# An antibody Fv against a bacterial DUF4926 protein

The surface this antibody covered was a stretch of β-strands with loops at its edges, a mix of hydrophobic side chains and charged, mostly acidic ones. It belonged to a bacterial DUF4926 domain-containing protein. Every structure and outcome here was computed by a prediction model, and real binding may differ.

The target: MKSIPLLTLVALTEDLPDHRLTRGQIGTVVEHLEREGEHALLVEFSDENGQTYAMVDIRPDQLMVLHRKTEAA

The starting Fv: VH: EVQLVESGPALVKPTQTLTLTCSFSGFSLSTSVTWDSWIRQPPGKALEWLALIVTRRSGDYITYSSSLKTRLTISKDTSKSQVVLTMTNMDPVDTATYYCARIPRDKGILTNAFELWGRGTLVTVSS VL: QPVLTQPPSASGTPGQRVTISCSGSSSNIGAYAVSWYQQVPGTAPKLLIYGNDKRPSGVPDRFSGSKSATSASLAISGLQSEDEADYYCAASDGSSNLTTVFGGGTKLTVL

In silico complex, binder last:
């Protein structure tokens, strides 16, 4: 897995219905996983009170890396 | 090959604290993300999930059965390849077979279900 | 009330198809993946179905799973005497994908 550091903010690009997650929800990368022929990221999703409501293995192509201070362009 | 073995006392007295250990062989907790749980089954009754610990490099995440959370502590010791459950204030109704179980994350199959189980250990709480 | 409800028993004869139901709600079964476990008395449970309808390696394809918005079903076709066991469904309780609740179990008898 190249270049998504731990604790990077990411957004889902698609729904994950078996985990009650929808496109656009924002999570934090908490681990890098290796599975046969694929790279995966463990992503933690927390509510506005900081309480975790999901933790899911997600392929990099299902995520968009969020960048602070790049939104002005 | 991963094997899970529960160990602990077969008999405890009421009010005592139970400590159970799940030992893993063929796998290091420090080299993979693992999801490990304790599940119990009173004789002749249904399975009851107790706790989950998610082991990862960024730190452990822990959750408990809502009805038992004030009595439970789960932890891991990666140097010993062990997961430990502590349950306080034991009562005869807590007599059960206690299992450890794992959701494997390092085999290329994302099961989200308990694929690996120990053989279980019977804990009897005296009356 | 249990979160996931199963019939306490089921029966069938060799070669038949039997189904075992697991009733819940849109917040648990409808929102999170369902798994099924087989337990032969005196042994540890064995995973049969994960992700609603997927089989781990080594589980015969005569075992199948499905779900609706509020319930799940395990089907066993070509029933065999060794299928006599207890069967449990499991899913999240609805609070997160990090919790698990089991159904009450169904004792399957092969006549």

Numbering ran sequentially along each chain. At the start, VH lay across the strands around target M55, while VL reached the target's D18–R20 loop and the strand from Y53 to M55. Each design was built on the best so far, the incumbent, and compared with it.

## CDR-L3 and the target strands

We began with VH R105N and VL Y32R/S95A/S96Y. VH R105 had formed a salt bridge with target D57, VL Y32 had rested against target H19 and R20, and VL S96 had met target Y53, which VL S95 only grazed. Introduced together, these substitutions gave a severely compromised predicted affinity. The model could not place the antibody reliably. Losing the salt bridge may have mattered, but the four changes could not be separated.

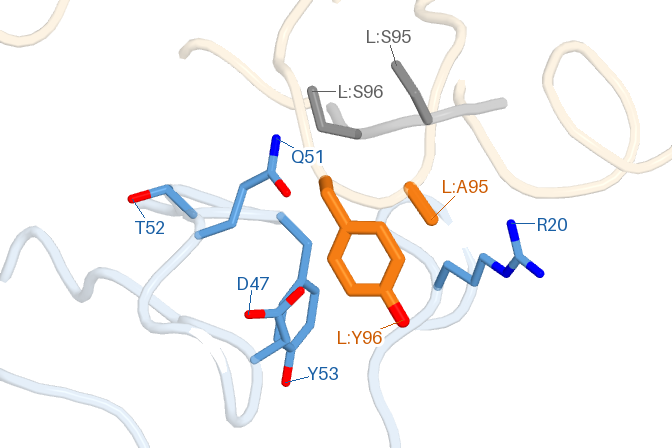
VL S95A/S96Y laid onto the earlier pose near target D47 and Y53, with old side chains gray, new ones orange and target residues blue. Each close-up shows one of several predicted models, with close polar atoms joined by dashes; the text counts only contacts that most of the models share.

Next came VL S96R/N97P. Beside S96, VL N97 had touched target A54 and hydrogen-bonded to target H19 and the M55 backbone. What this pair did, basically, was reduce modelled binding sharply. No convincing pose emerged. Proline cannot donate hydrogen bonds, and arginine may have been too large beside target Y53.

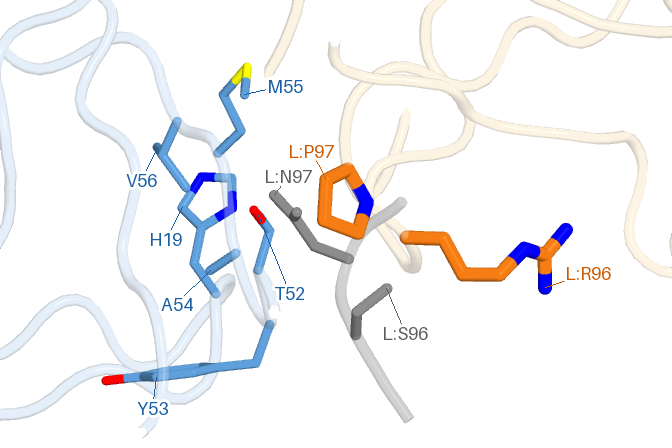
VL S96R/N97P with target H19, Y53, A54 and M55.

VL N52K/S96Y replaced an asparagine hydrogen-bonded to target D18, along with the serine against target Y53. The prediction: probably a far worse binder. Its position on the target was uncertain. Lysine might seem to suit an aspartate, but its length could have been awkward, or the tyrosine could have crowded the interface.

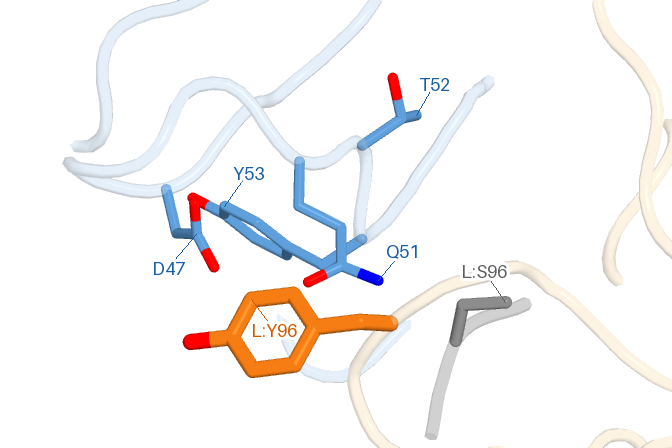
VL S96Y laid onto the earlier pose beside target T52 and Y53.

VH R57T with VL S95E/S96P/N97D exchanged an arginine paired with target E31 and the three CDR-L3 residues along target Y53–M55. After these substitutions, the binder was predicted to hold on much more loosely than the incumbent. No dependable complex resulted. Removing a positive charge and adding two negative ones plausibly suited this acidic surface poorly.

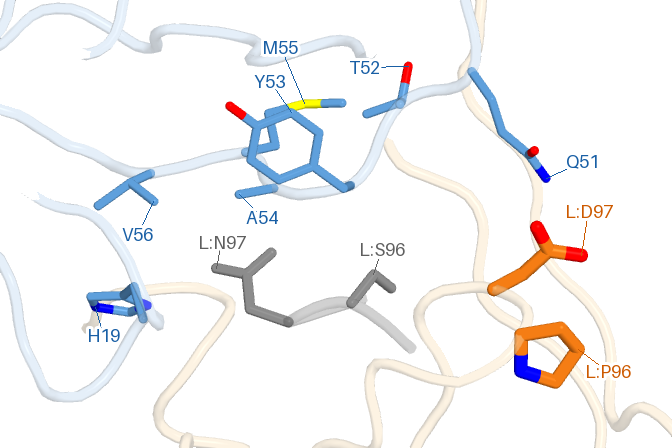
VL S96P/N97D laid onto the earlier pose near target H19 and Y53–M55.

## Around target E44, D47 and M55

In VH R56Y with VL A33Y, the arginine had bridged to target E44 and leaned on M55, while the alanine had shared a backbone hydrogen bond with target D18. This sequence bound more loosely in the model. The pose was unresolved, though giving up the charge opposite E44 was a plausible cost.

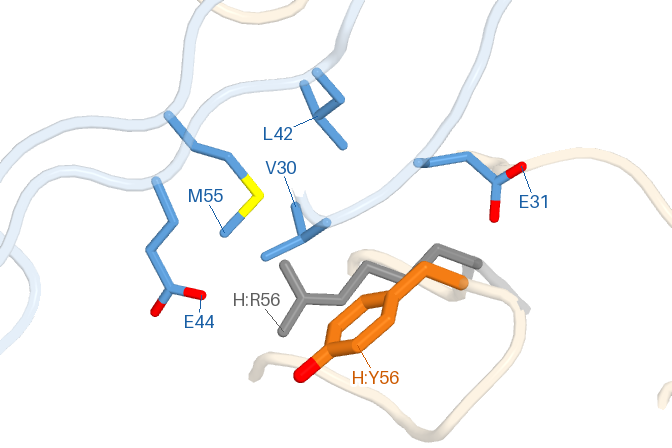
VH R56Y laid onto the earlier pose near target E44 and M55.

VL S95Y/S96A changed just the two serines by target Y53, the first hardly in contact, the second resting against it. All told, this variant was predicted to bind more strongly, and it became the incumbent. VL Y95 lay against target Y53 and D47 and hydrogen-bonded to D47, while VL A96 kept its contact with Y53. The tyrosine probably supplied reach that serine lacked, with both a ring and a hydroxyl to offer.

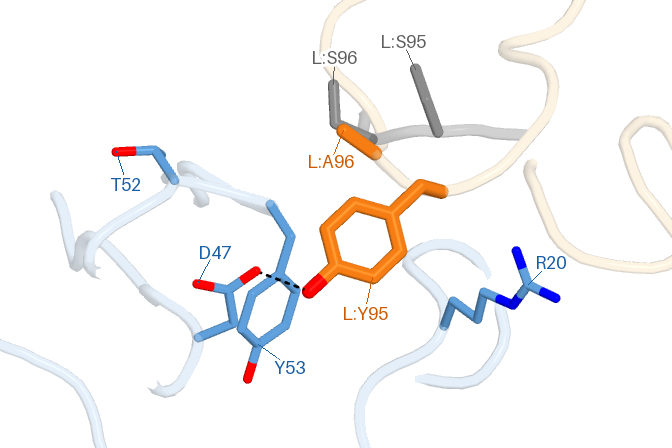
VL S95Y/S96A with target D47 and Y53.

Then came VH W35F/L110P. The tryptophan had touched target M55; the leucine, in the incumbent, had touched target H19 and V56, with a backbone hydrogen bond to H19. Together the substitutions improved predicted affinity, and both were carried forward. VH F35 now met target L42 as well as M55, VH P110 lay against target R35, and VH R56 gained contact with M55. The smaller ring may have fitted the hydrophobic patch better, though proline could also have helped by reshaping CDR-H3.

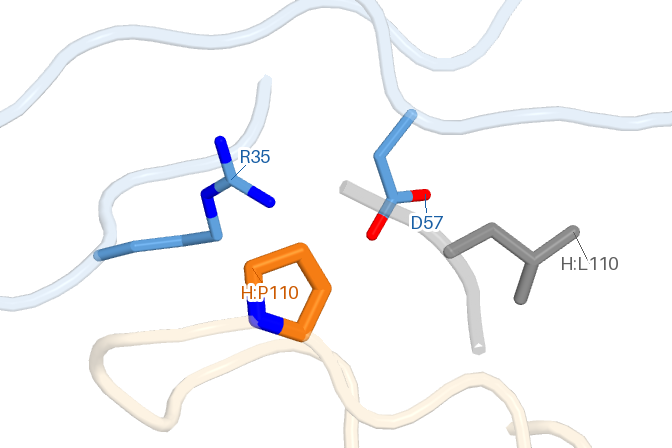
VH L110P with target R35 and D57, the old binder laid onto the new pose.

VH F35V/R105Y/K107R with VL L98I altered that phenylalanine, the arginine bridging to target D57, a lysine skimming target R35 and E36, and a leucine on target M55. What they did was cut predicted binding steeply. VH V35 lost steady contact, and the other new residues only brushed the target. Thinner hydrophobic packing and the missing salt bridge probably both counted.

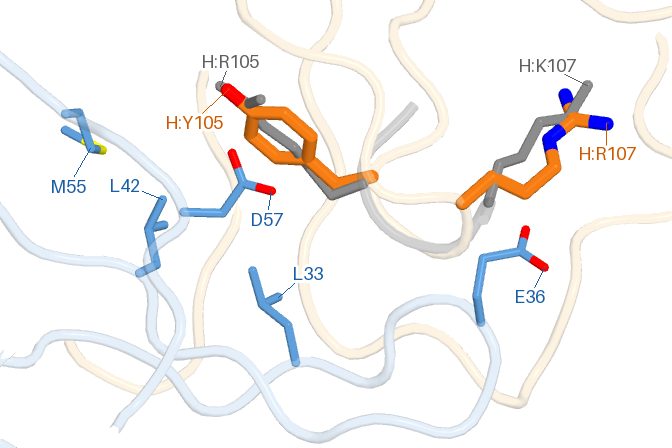
VH R105Y/K107R with target E36, L42, M55 and D57.

## The R20 loop and the CDR-H2 side

VL G94S/Y95K replaced a glycine whose backbone hydrogen-bonded to target R20, and the tyrosine against target D47, Q51 and Y53. The computed verdict was a much weaker binder. VL S94 touched R20 without that bond, and VL K95 found no stable partner. VL A96 also left target Y53, and VL N97 lost hydrogen bonds to target H19 and Y53, suggesting that the disturbance spread along CDR-L3.

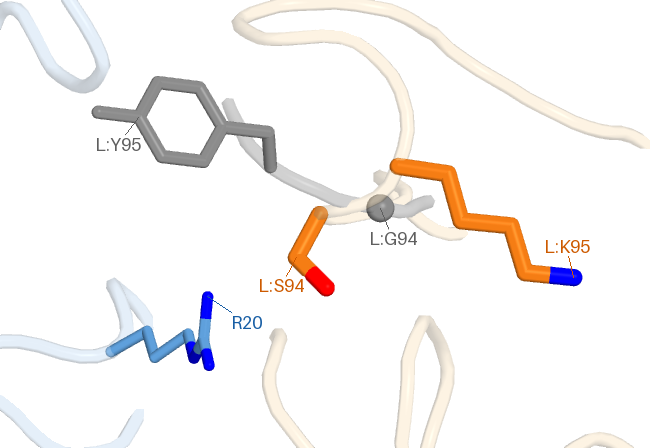
VL G94S/Y95K with target R20, the old binder laid onto the new pose.

Next was VH R56S with VL Y32N. The arginine had bridged to target E44 and lain across V30, E31 and M55; the tyrosine had covered target H19 and R20. Afterwards, the modelled grip was far looser than the incumbent's. No reliable pose was found, perhaps because both shorter side chains fell short of their partners.

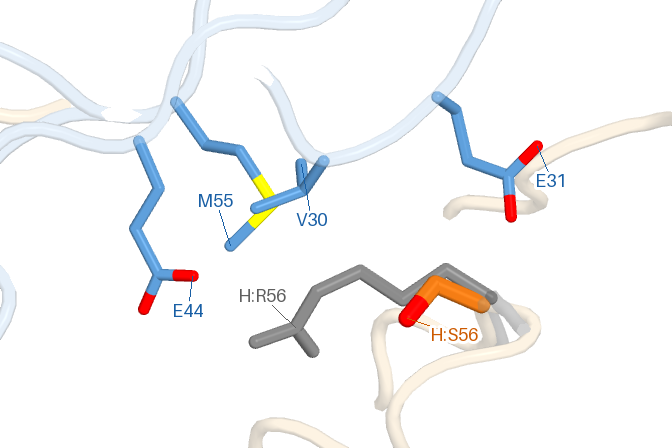
VH R56S laid onto the earlier pose near target V30, E31, E44 and M55.

VH F35S/S58T/Y61D with VL Y32V involved three aromatics: VH F35 on target L42 and M55, VH Y61 on target T52 and M55, and VL Y32 on the target's H19 and R20. VH S58 had only skirted target V30 and E31. This sequence was predicted to bind far more loosely. The model settled on no clear arrangement. Stripping the rings, and adding an aspartate near target E44, were likely causes.

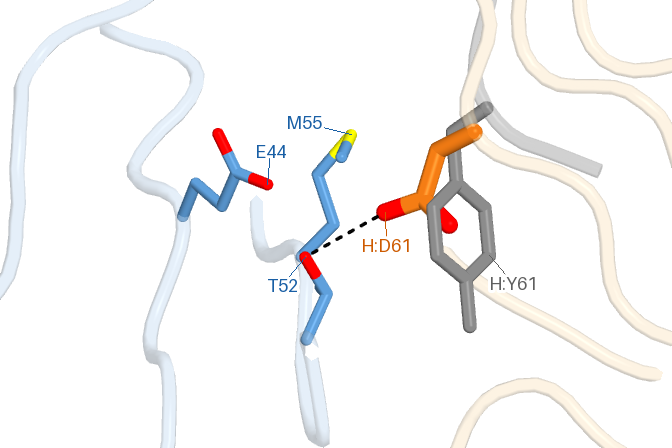
VH Y61D with target E44, T52 and M55.

VH R56Q/P110L swapped the partner of target E44 for glutamine and returned the proline on target R35 to leucine. All told, the variant bound much more weakly in the prediction. Its placement was doubtful. Leucine had been compatible with earlier poses, so suspicion fell more on the lost charge.

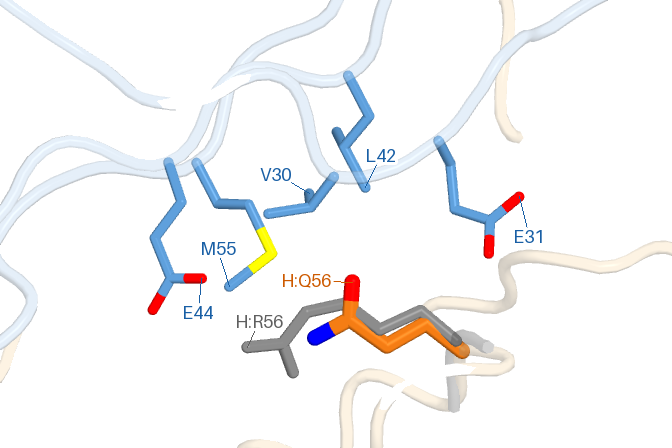
VH R56Q laid onto the earlier pose near target E31, E44 and M55.

## The D18 loop and CDR-L3

We then had VH Y61L/G108K with VL A33R/A96S. VH Y61 had touched target T52 and M55, and VH G108 had grazed target R35 and E36. The VL alanines had sat against target D18 and Y53 respectively. Introduced together, the four improved predicted affinity, making a new incumbent.

VL R33 kept the backbone bond to target D18, adding a salt bridge to it and a hydrogen bond to target H19. VL S96 hydrogen-bonded to the target Y53 backbone. VH L61 retained only target T52, and VH K108 remained peripheral. Elsewhere, VH R105 gained target L42 and a salt bridge to E31, and VH N112 bonded to target D57, while VH R57 left E31 and VH R56 left M55. The added polar contacts probably helped, although no substitution was tested alone.

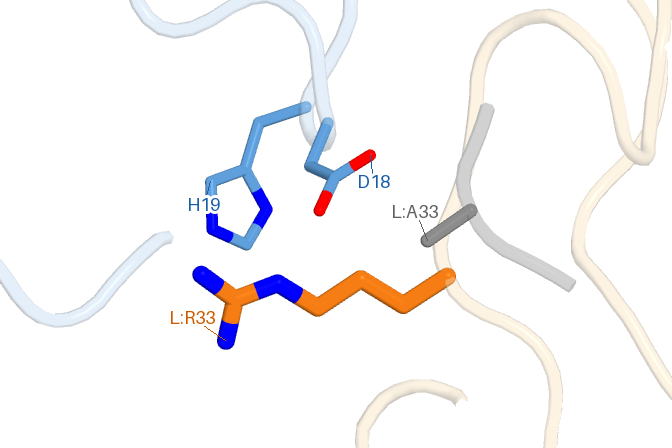
VL A33R with target D18 and H19.

VL G94R/S96W changed the glycine bonded to target R20 and the serine bonded to target Y53. What this did was greatly reduce expected binding. No trustworthy pose remained. Both positions probably lacked room, and the new arginine may have repelled R20.

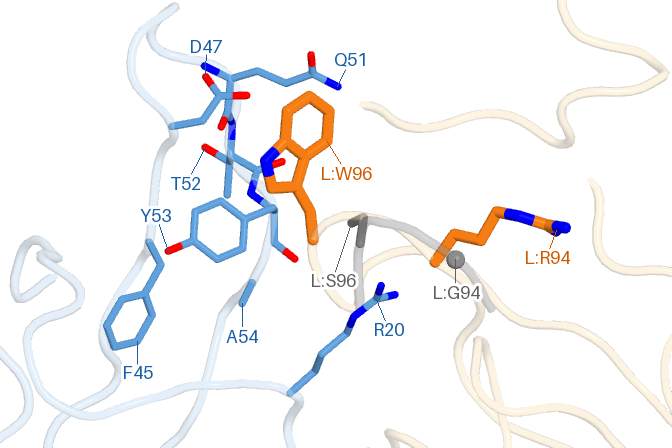
VL G94R/S96W laid onto the earlier pose near target R20, D47 and Y53.

VL R33K/G94Q replaced that same glycine and the arginine engaging target D18 and H19. The prediction: probably a far poorer binder. VL K33 kept the D18 salt bridge but lost H19 and the backbone bond, and VL Q94 made no lasting contact. VL Y95 picked up target R20, but the recent gains at VH R105 and N112 disappeared. Charge alone may not have matched arginine's broader hydrogen bonding, though the glycine change could also have been responsible.

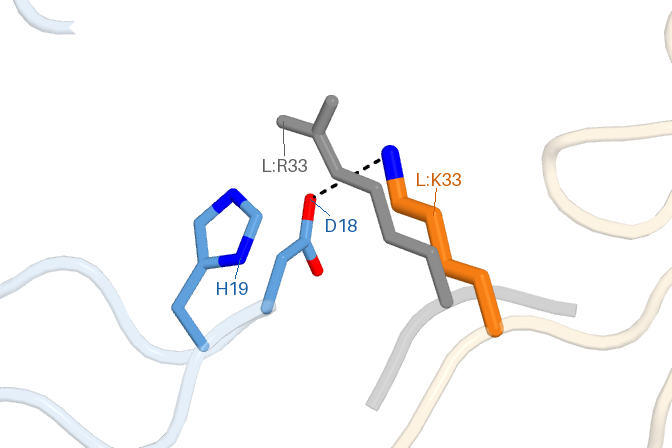
VL R33K with target D18 and H19.

## CDR-H2 and CDR-L3 across the strands

In VH R57N/L61V/D106N with VL Y95R, the old VH residues had touched target L6, T52 and, faintly, R35, respectively, while the tyrosine had held target D47 and Y53. After the changes, the binder was predicted to hold more loosely than the incumbent. VH V61 added target M55, but the asparagines made little or no contact. VL R95 merely brushed target R20 and Y53, and VL R33 lost its bond to target H19. A positive charge apparently could not stand in for the ring.

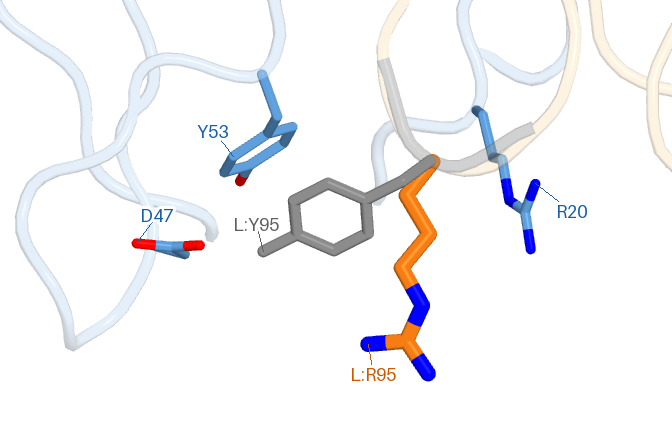
VL Y95R with target R20, D47 and Y53.

VH R56Y with VL Y95I changed the partners of target E44 and of target D47 and Y53. This sequence bound far more loosely in the model. VH Y56 hydrogen-bonded to E44 and touched target V30 and M55, but the salt bridge was gone. VL I95 had no consistent contact, and VH R105 and N112 again lost their added interactions. Isoleucine probably lacked the needed reach and hydroxyl.

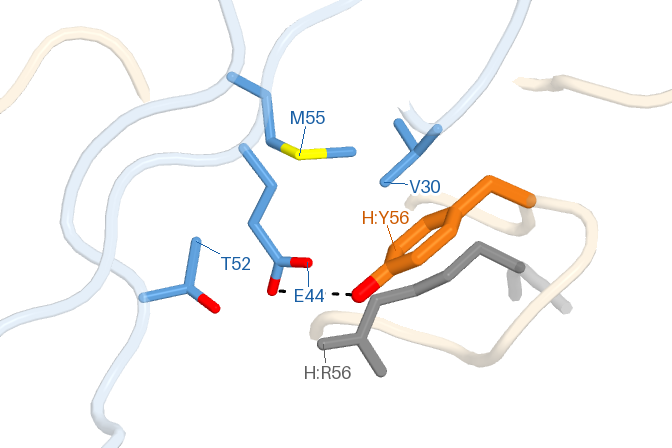
VH R56Y with target V30, E44 and M55.

VH V54W with VL N97S replaced a valine on target M55 and an asparagine that touched target A54 and hydrogen-bonded to the Y53 and M55 backbones. All told, the variant was predicted to bind much more weakly. It could not be positioned with confidence. Tryptophan may have crowded M55, and serine may have been too short to reach its backbone.

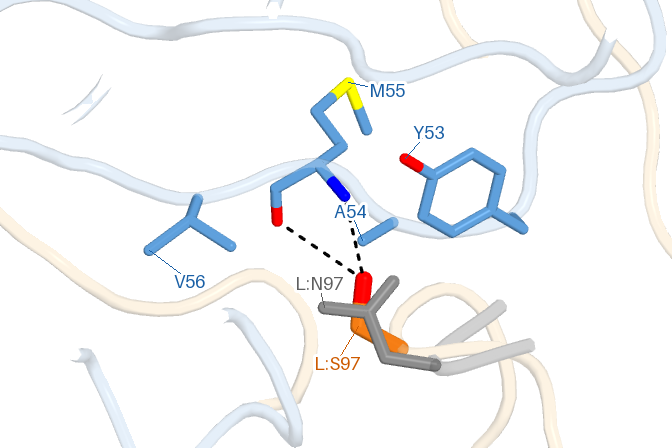
VL N97S with target Y53, A54 and M55.

## What the target wants

The best design carried VH W35F/Y61L/G108K/L110P and VL A33R/S95Y. Its interface was modelled confidently, and its predicted binding was far better than at the start.

Its sequence: VH: EVQLVESGPALVKPTQTLTLTCSFSGFSLSTSVTFDSWIRQPPGKALEWLALIVTRRSGDLITYSSSLKTRLTISKDTSKSQVVLTMTNMDPVDTATYYCARIPRDKKIPTNAFELWGRGTLVTVSS VL: QPVLTQPPSASGTPGQRVTISCSGSSSNIGAYRVSWYQQVPGTAPKLLIYGNDKRPSGVPDRFSGSKSATSASLAISGLQSEDEADYYCAASDGYSNLTTVFGGGTKLTVL

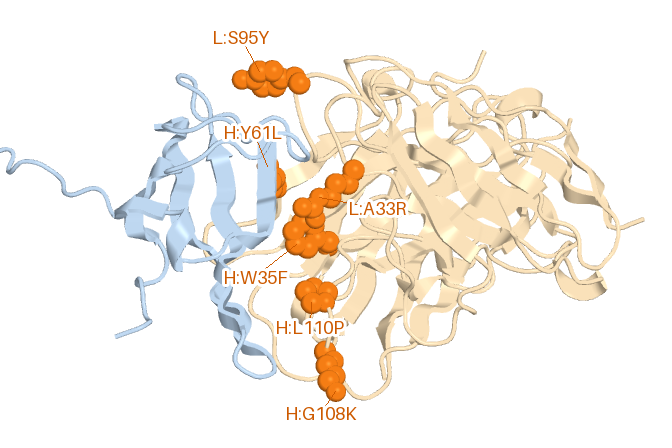
The final complex, target pale blue and binder pale orange, with side chains that differ from the start as orange spheres.

Because substitutions always came in groups, these preferences remained inferences. The predictions favored a hydrophobic center over target L42 and M55, supplied by VH F35 with VH V33, VH V54 and VL L98. Around it they favored arginines facing acids: VH R56 at target E44, VH R105 at target E31 and D57, and VL R33 at target D18, supported by VL N52 and K67. VL Y32 covered target H19 and R20.

In CDR-L3 they favored glycine at 94, tyrosine at 95 for target D47 and Y53, serine or alanine at 96, and asparagine at 97 for the target backbone. They weighed against bulk at VL 94 and 96, added acids in CDR-L3, and giving up VL Y95 or the charges at VH 56 and 105.